The target is a molecular chaperone, a small heat shock protein from Salinisphaera.

Target sequence: MADNRKTPKPRHNPFRGFLDVMSEMSRAQEQWMKGGGKVSGSGRTHAGAYVPPADIFAIGQDLIVRCEVPGVRSEDVSVTVASSVLTISGRRSSELNEDEVLYYTRERVYGEFRRAMILPNGVDESDINATVRNGLLEIRVSGGAAAKPHAISVVDQNED

Starting binder: SEELRRRIQLLKDYLEQVQGKMEEVEEEMETASGKERERLRELYLDLKDMARQAREIIAMLEEQLAEEEQ

Co-folded model of the target and the binder:
Amino acid sequence: MADNRKTPKPRHNPFRGFLDVMSEMSRAQEQWMKGGGKVSGSGRTHAGAYVPPADIFAIGQDLIVRCEVPGVRSEDVSVTVASSVLTISGRRSSELNEDEVLYYTRERVYGEFRRAMILPNGVDESDINATVRNGLLEIRVSGGAAAKPHAISVVDQNED
Amino acid sequence: SEELRRRIQLLKDYLEQVQGKMEEVEEEMETASGKERERLRELYLDLKDMARQAREIIAMLEEQLAEEEQ
Repeated sequence: MADNRKTPKPRHNPFRGFLDVMSEMSRAQEQWMKGGGKVSGSGRTHAGAYVPPADIFAIGQDLIVRCEVPGVRSEDVSVTVASSVLTISGRRSSELNEDEVLYYTRERVYGEFRRAMILPNGVDESDINATVRNGLLEIRVSGGAAAKPHAISVVDQNED
Repeated sequence: SEELRRRIQLLKDYLEQVQGKMEEVEEEMETASGKERERLRELYLDLKDMARQAREIIAMLEEQLAEEEQ
């Protein structure tokens, strides 16, 4: 590319390459849907777990993943990093006794859920914080050298 | 177009990364047992899903590129 564009704005993010891939995946999935195709893997994983909706974006130097987990408590969700793969898993339980329910419409998804993604190289577990609040799981991956958080409670995560 | 070629190359690089990670996990499974092996198997299947999705998108974009260059 012989483009002389420079981005003088301080919006460069160390996760840009990862974010570009995620953006392309999302754009291509939209094109697939418009063509009448089915999006592979968007509904269920290999184990039959549903895939919770998520937004992936940047704020400053950080990578943010916000995942919808309505009704799920922090003890019912697992966020792990192994071999540079971030995995969100858990179980969303219905509080209804299925033997007593007659559904006329059933659009809400319950049961096991799982979502996985490859993190950029060099991300350490100490760079990752996760909180659950009001049915929203937020995972923050810190990108700046001075941005390593101390271990803090979920309630008080913004003191770093 | 050059934009399509760049998008395809971006995804091919990603696919190589996913496939490389799959190989790493397979090696780890060879010496793992019990719950560790099961966790690695789950991770491998996650990566396989990612690879499949990338391949489908790459194929779609390559068809689009071929149409533009006819």

All structures and binding outcomes here are predicted, and none has been measured.

## Step 1: positions 7, 45, 57

The binder takes R to L at position 7, L to F at 45 and I to V at 57. On the target, R7 engages E24, R27 and Q31, L45 meets H46, and I57 meets M25 and A28.

The variant scores below the start, which remains the working design. F45 keeps target H46, V57 shifts to E24 and M25, and L7 rests against D20. Losing the salt bridge to target E24 may contribute.

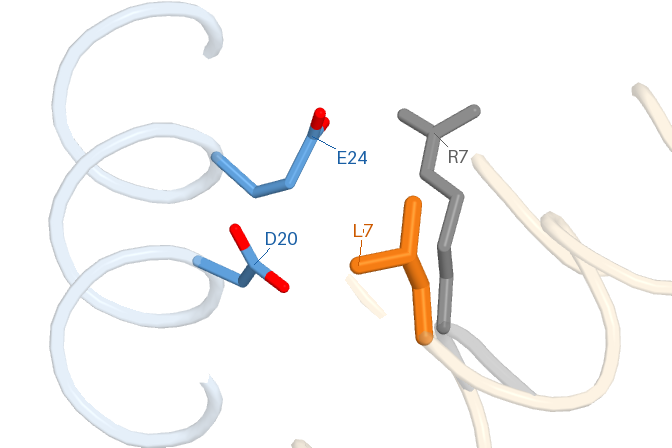
R to L at position 7 near target D20 and E24, with the old side chain gray, the new one orange and target residues blue. Only one of the repeated predictions is pictured each time, with dashes for its possible hydrogen bonds; the text goes by what most predictions agree on, which may be fewer bonds.

## Step 2: positions 28, 42, 52

The swaps are E to Q at position 28, E to V at 42 and R to P at 52. The old residues only graze the target, near S83, H46 and S40 respectively.

Predicted affinity is about level, and the swaps are dropped. The replacements make faint contact at most, suggesting these positions contribute little here.

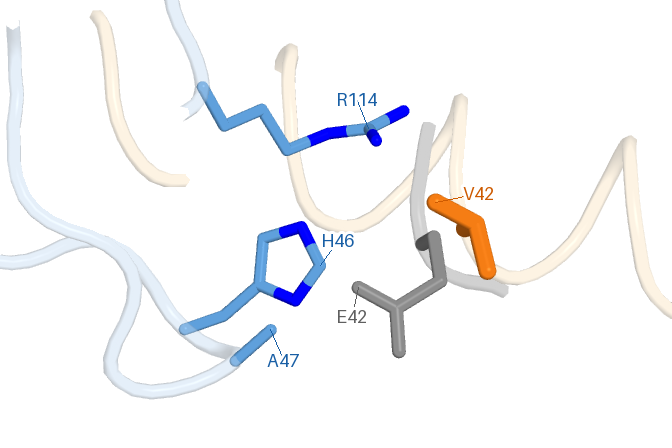
E to V at position 42, with target H46, A47 and R114.

## Step 3: positions 43, 47, 60

L goes to F at position 43, L to W at 47 and M to F at 60. Both leucines lie against target V85, with L47 also reaching I118, while M60 meets target A28, Q31 and W32.

The variant is far less likely to bind, by the model, and is set aside. It cannot be placed reliably on the target. Crowding by the aromatic rings is plausible but unconfirmed.

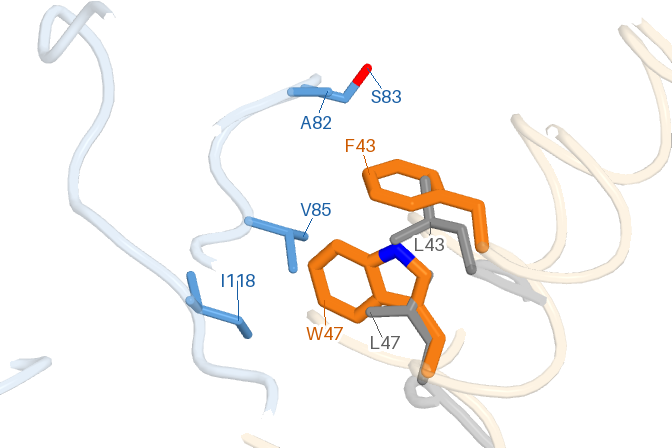
L to F at position 43 and L to W at 47, with target A82, S83, V85 and I118.

## Step 4: positions 7, 54, 60

This step makes R to I at position 7, A to V at 54 and M to Q at 60. R7 pairs with target E24, A54 brushes target M25, and M60 sits by target W32.

It is predicted to bind more weakly and is not kept. On the target, I7 now meets Q31 and W32, V54 meets V21, and Q60 meets M33. The lost charge pair or the rearranged packing could be responsible.

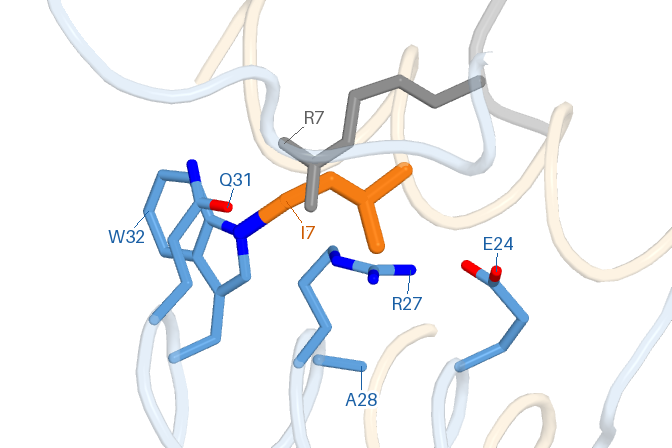
R to I at position 7, with target E24, R27, A28, Q31 and W32.

## Step 5: positions 3, 6, 18, 43

The swaps are E to D at position 3, R to A at 6, V to W at 18 and L to D at 43. E3 forms a salt bridge with target R27, R6 has no lasting partner, and V18 and L43 touch target I118 and V85 respectively.

Predicted affinity decreases sharply, so the start stands. No trustworthy pose emerges. A charge beside target V85, or a large ring beside I118, might disrupt that nonpolar surface.

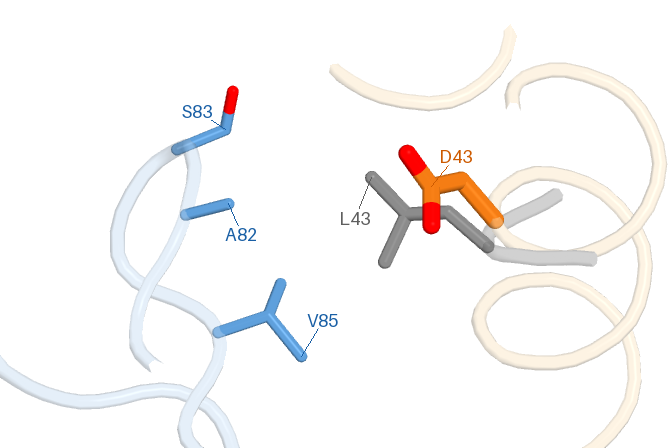
L to D at position 43, with target A82, S83 and V85.

## Step 6: positions 14, 45, 56

Y goes to Q at position 14, L to F at 45 and E to L at 56. Y14 covers target V21, L45 touches target H46, and E56 hydrogen-bonds to target S40.

This scores below the working design and is dropped. The binder shifts, Q14 moves to target L19, and F45 and L56 find no stable partners. Losing the ring over target V21 may be involved.

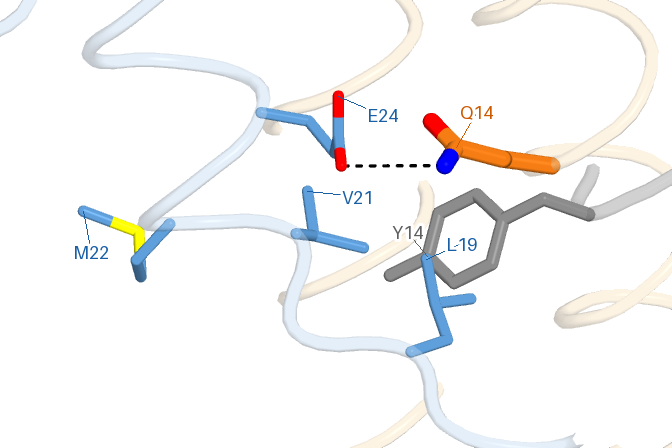
Y to Q at position 14, with target L19, V21, M22 and E24.

## Step 7: position 42

The only swap is E to Q at position 42, where the glutamate skims target H46, A47 and R114.

Predicted binding is essentially unchanged, and E42 stays. Q42 is similarly peripheral, so the charge seems dispensable here.

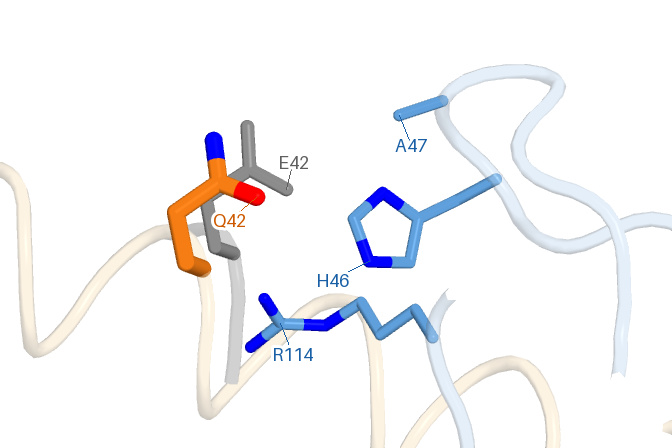
E to Q at position 42, with target H46, A47 and R114.

## Step 8: positions 50, 53, 57

M goes to I at position 50, Q to L at 53 and I to V at 57. M50 lies along the target's A116–I118 strand, Q53 hydrogen-bonds to the target's S40 backbone, and I57 touches target M25 and A28.

The variant is predicted to bind more tightly and becomes the working design. I50 retains target A116 and M117, V57 retains M25, and L53 settles against M25 and Q29. This new nonpolar packing may outweigh the contacts that binder R7 loses, though no swap is isolated.

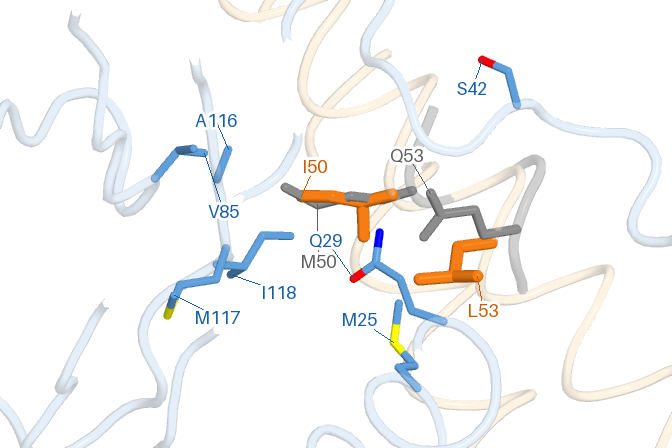
M to I at position 50 and Q to L at 53, with target M25, Q29, S42, V85 and A116–I118.

## Step 9: position 49

D becomes Y at position 49. The aspartate touches target T45 and hydrogen-bonds to both the side chain and backbone of target H46.

Predicted affinity decreases, and D49 stays. Y49 hydrogen-bonds to target Q29 and touches W32 and T45, which apparently cannot replace the aspartate's hold on H46.

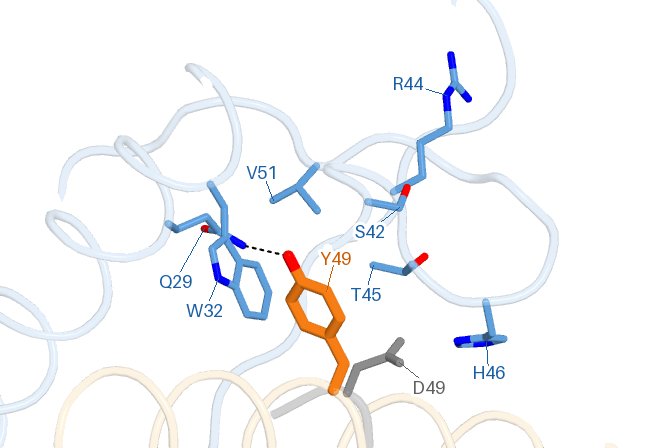
D to Y at position 49, with target Q29, W32, S42, R44–H46 and V51.

## Step 10: positions 39, 49, 56

The swaps are R to W at position 39, D to Y at 49 and E to K at 56. R39 has no lasting partner, D49 holds target H46, and E56 now touches target V39 and hydrogen-bonds to the G41 backbone.

The variant scores far below the working design and is discarded. W39 stays unengaged, Y49 only grazes the target, and K56 moves to target W32. Giving up hydrogen bonds at both 49 and 56 may compound the cost.

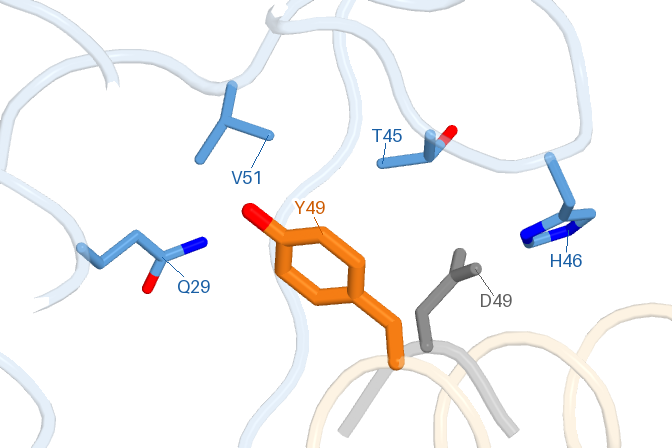
D to Y at position 49, with target Q29, T45, H46 and V51.

## Step 11: positions 7, 28, 43, 56

R goes to E at position 7, E to L at 28, L to D at 43 and E to A at 56. On the target, R7 pairs with E24, E28 brushes S83, L43 covers V85, and E56 meets V39 and G41.

It is predicted to bind much more weakly and is not kept. E7 faces the like charge of target E24, and D43 keeps only faint contact with V85, both plausible penalties. L28 stays marginal, and A56 touches target W32.

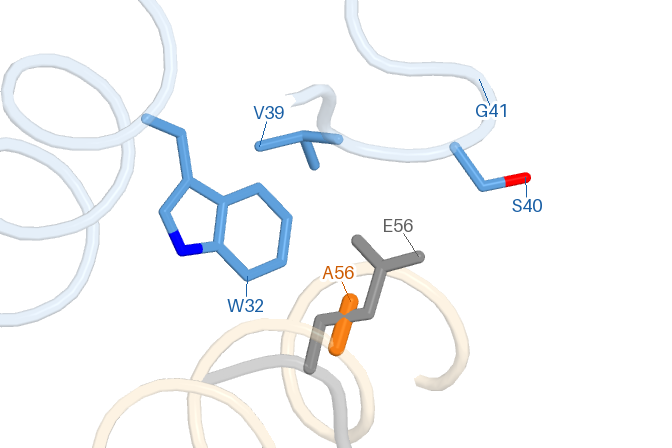
E to A at position 56, with target W32, V39, S40 and G41.

## Step 12: position 28

E becomes H at position 28, where the glutamate just reaches target S83.

The two score about alike, so E28 remains. H28 makes no consistent contact, as expected at the interface's edge.

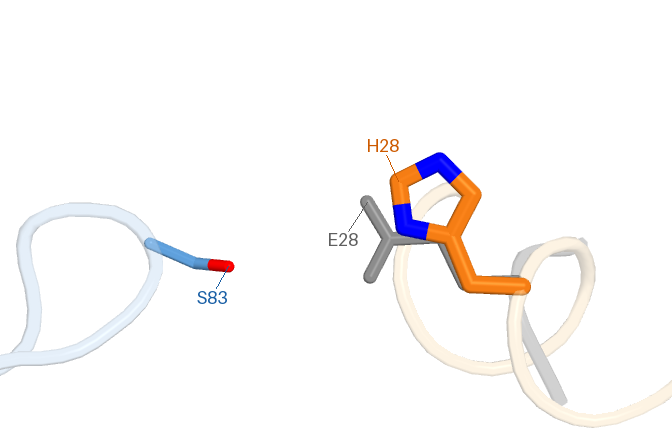
E to H at position 28, with target S83.

## Step 13: position 53

L becomes F at position 53, where the leucine lies against target M25 and Q29.

Predicted affinity holds steady, and L53 stays. F53 meets the same residues, so the extra bulk seems tolerated without benefit.

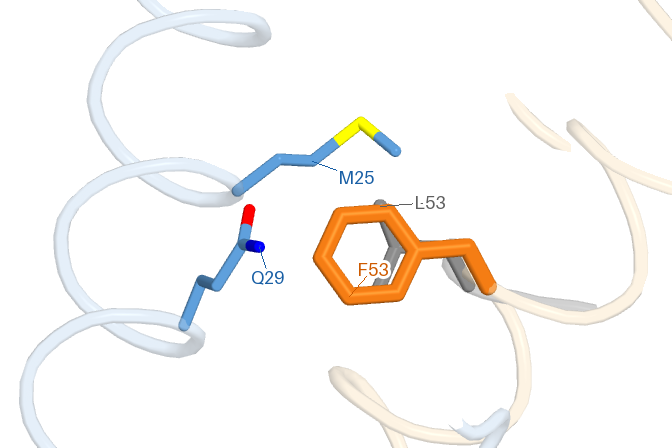
L to F at position 53, with target M25 and Q29.

## Step 14: position 53

L becomes K at position 53, again replacing the leucine against target M25 and Q29.

The variant is less likely to bind, by the model, and is dropped. K53 keeps target M25 but loses Q29. Since leucine and phenylalanine fare alike, this spot probably prefers an uncharged, nonpolar side chain.

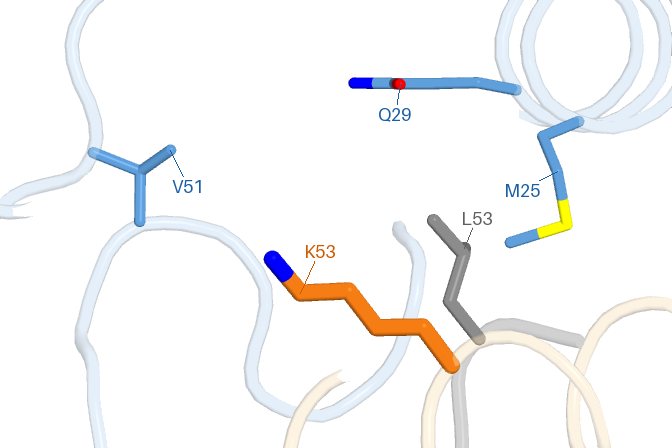
L to K at position 53, with target M25, Q29 and V51.

## Step 15: positions 14, 54, 56, 61

The swaps are Y to H at position 14, A to V at 54, E to F at 56 and L to K at 61. On the target, Y14 touches V21, M22 and M25, A54 touches M25, E56 meets V39 and G41, and L61 skims E24.

Predicted affinity increases, and all four enter the working design. H14 spans target V21 and I118, V54 keeps M25, F56 lies against A28 and W32, and K61 forms a salt bridge with E24 despite nearby R27. The added aromatic packing and charge pair could each help, but their effects cannot be separated.

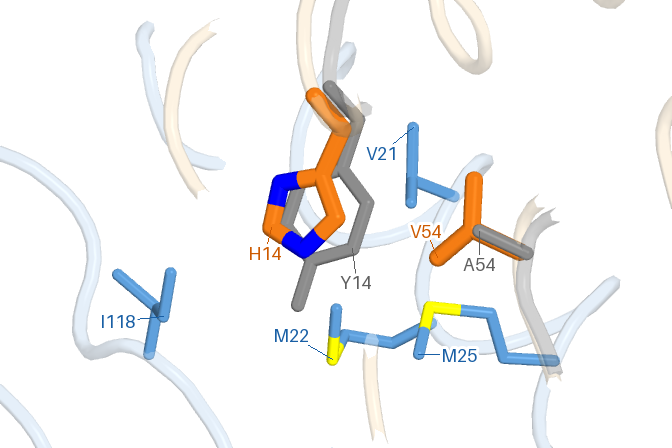
Y to H at position 14 and A to V at 54, with target V21, M22, M25 and I118.

## Step 16: position 18

V becomes A at position 18, where the valine rests on target I118.

The variant is predicted to bind more tightly and is kept. A18 itself hardly reaches target I118, but binder I50 now does, and binder L43 gains target A82. The smaller side chain may let its neighbours settle closer.

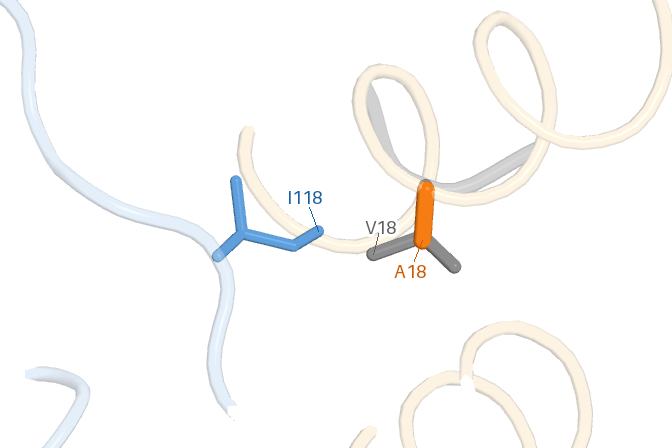
V to A at position 18, with target I118.

## What the predictions favor

The best design comes from step 16, carries the swaps of steps 8 and 15, and scores far above the start, with a confidently predicted interface.

Final binder: SEELRRRIQLLKDHLEQAQGKMEEVEEEMETASGKERERLRELYLDLKDIARLVRFVIAMKEEQLAEEEQ

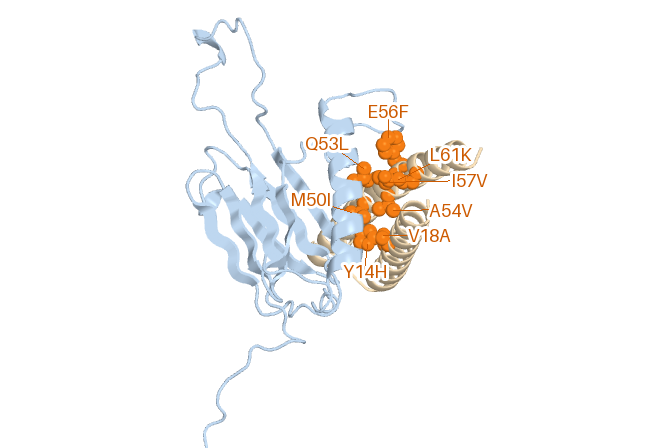
The final complex, target pale blue and binder pale orange, with side chains that differ from the start as orange spheres.

The predictions favor aliphatic side chains at binder positions 43, 47 and 50, over the target's strand residues A82, V85 and A116–I118. Alanine suits neighbouring position 18, and H14 links this patch to target V21. Against the target helix carrying M25, A28 and W32, leucine or phenylalanine serves at 53, alongside V54, F56 and V57, though these last three were only introduced in groups.

Among the binder's polar residues, D49 holds target H46, D46 pairs with target R114, and R7 and K61 pair with target E24. Binder positions 28 and 42 appear permissive.

The clearest things to avoid are tyrosine at 49 and lysine at 53. Replacing R7 or L43, or putting tryptophan at 18 or 47, also accompanies weaker predicted binding, but always together with other swaps.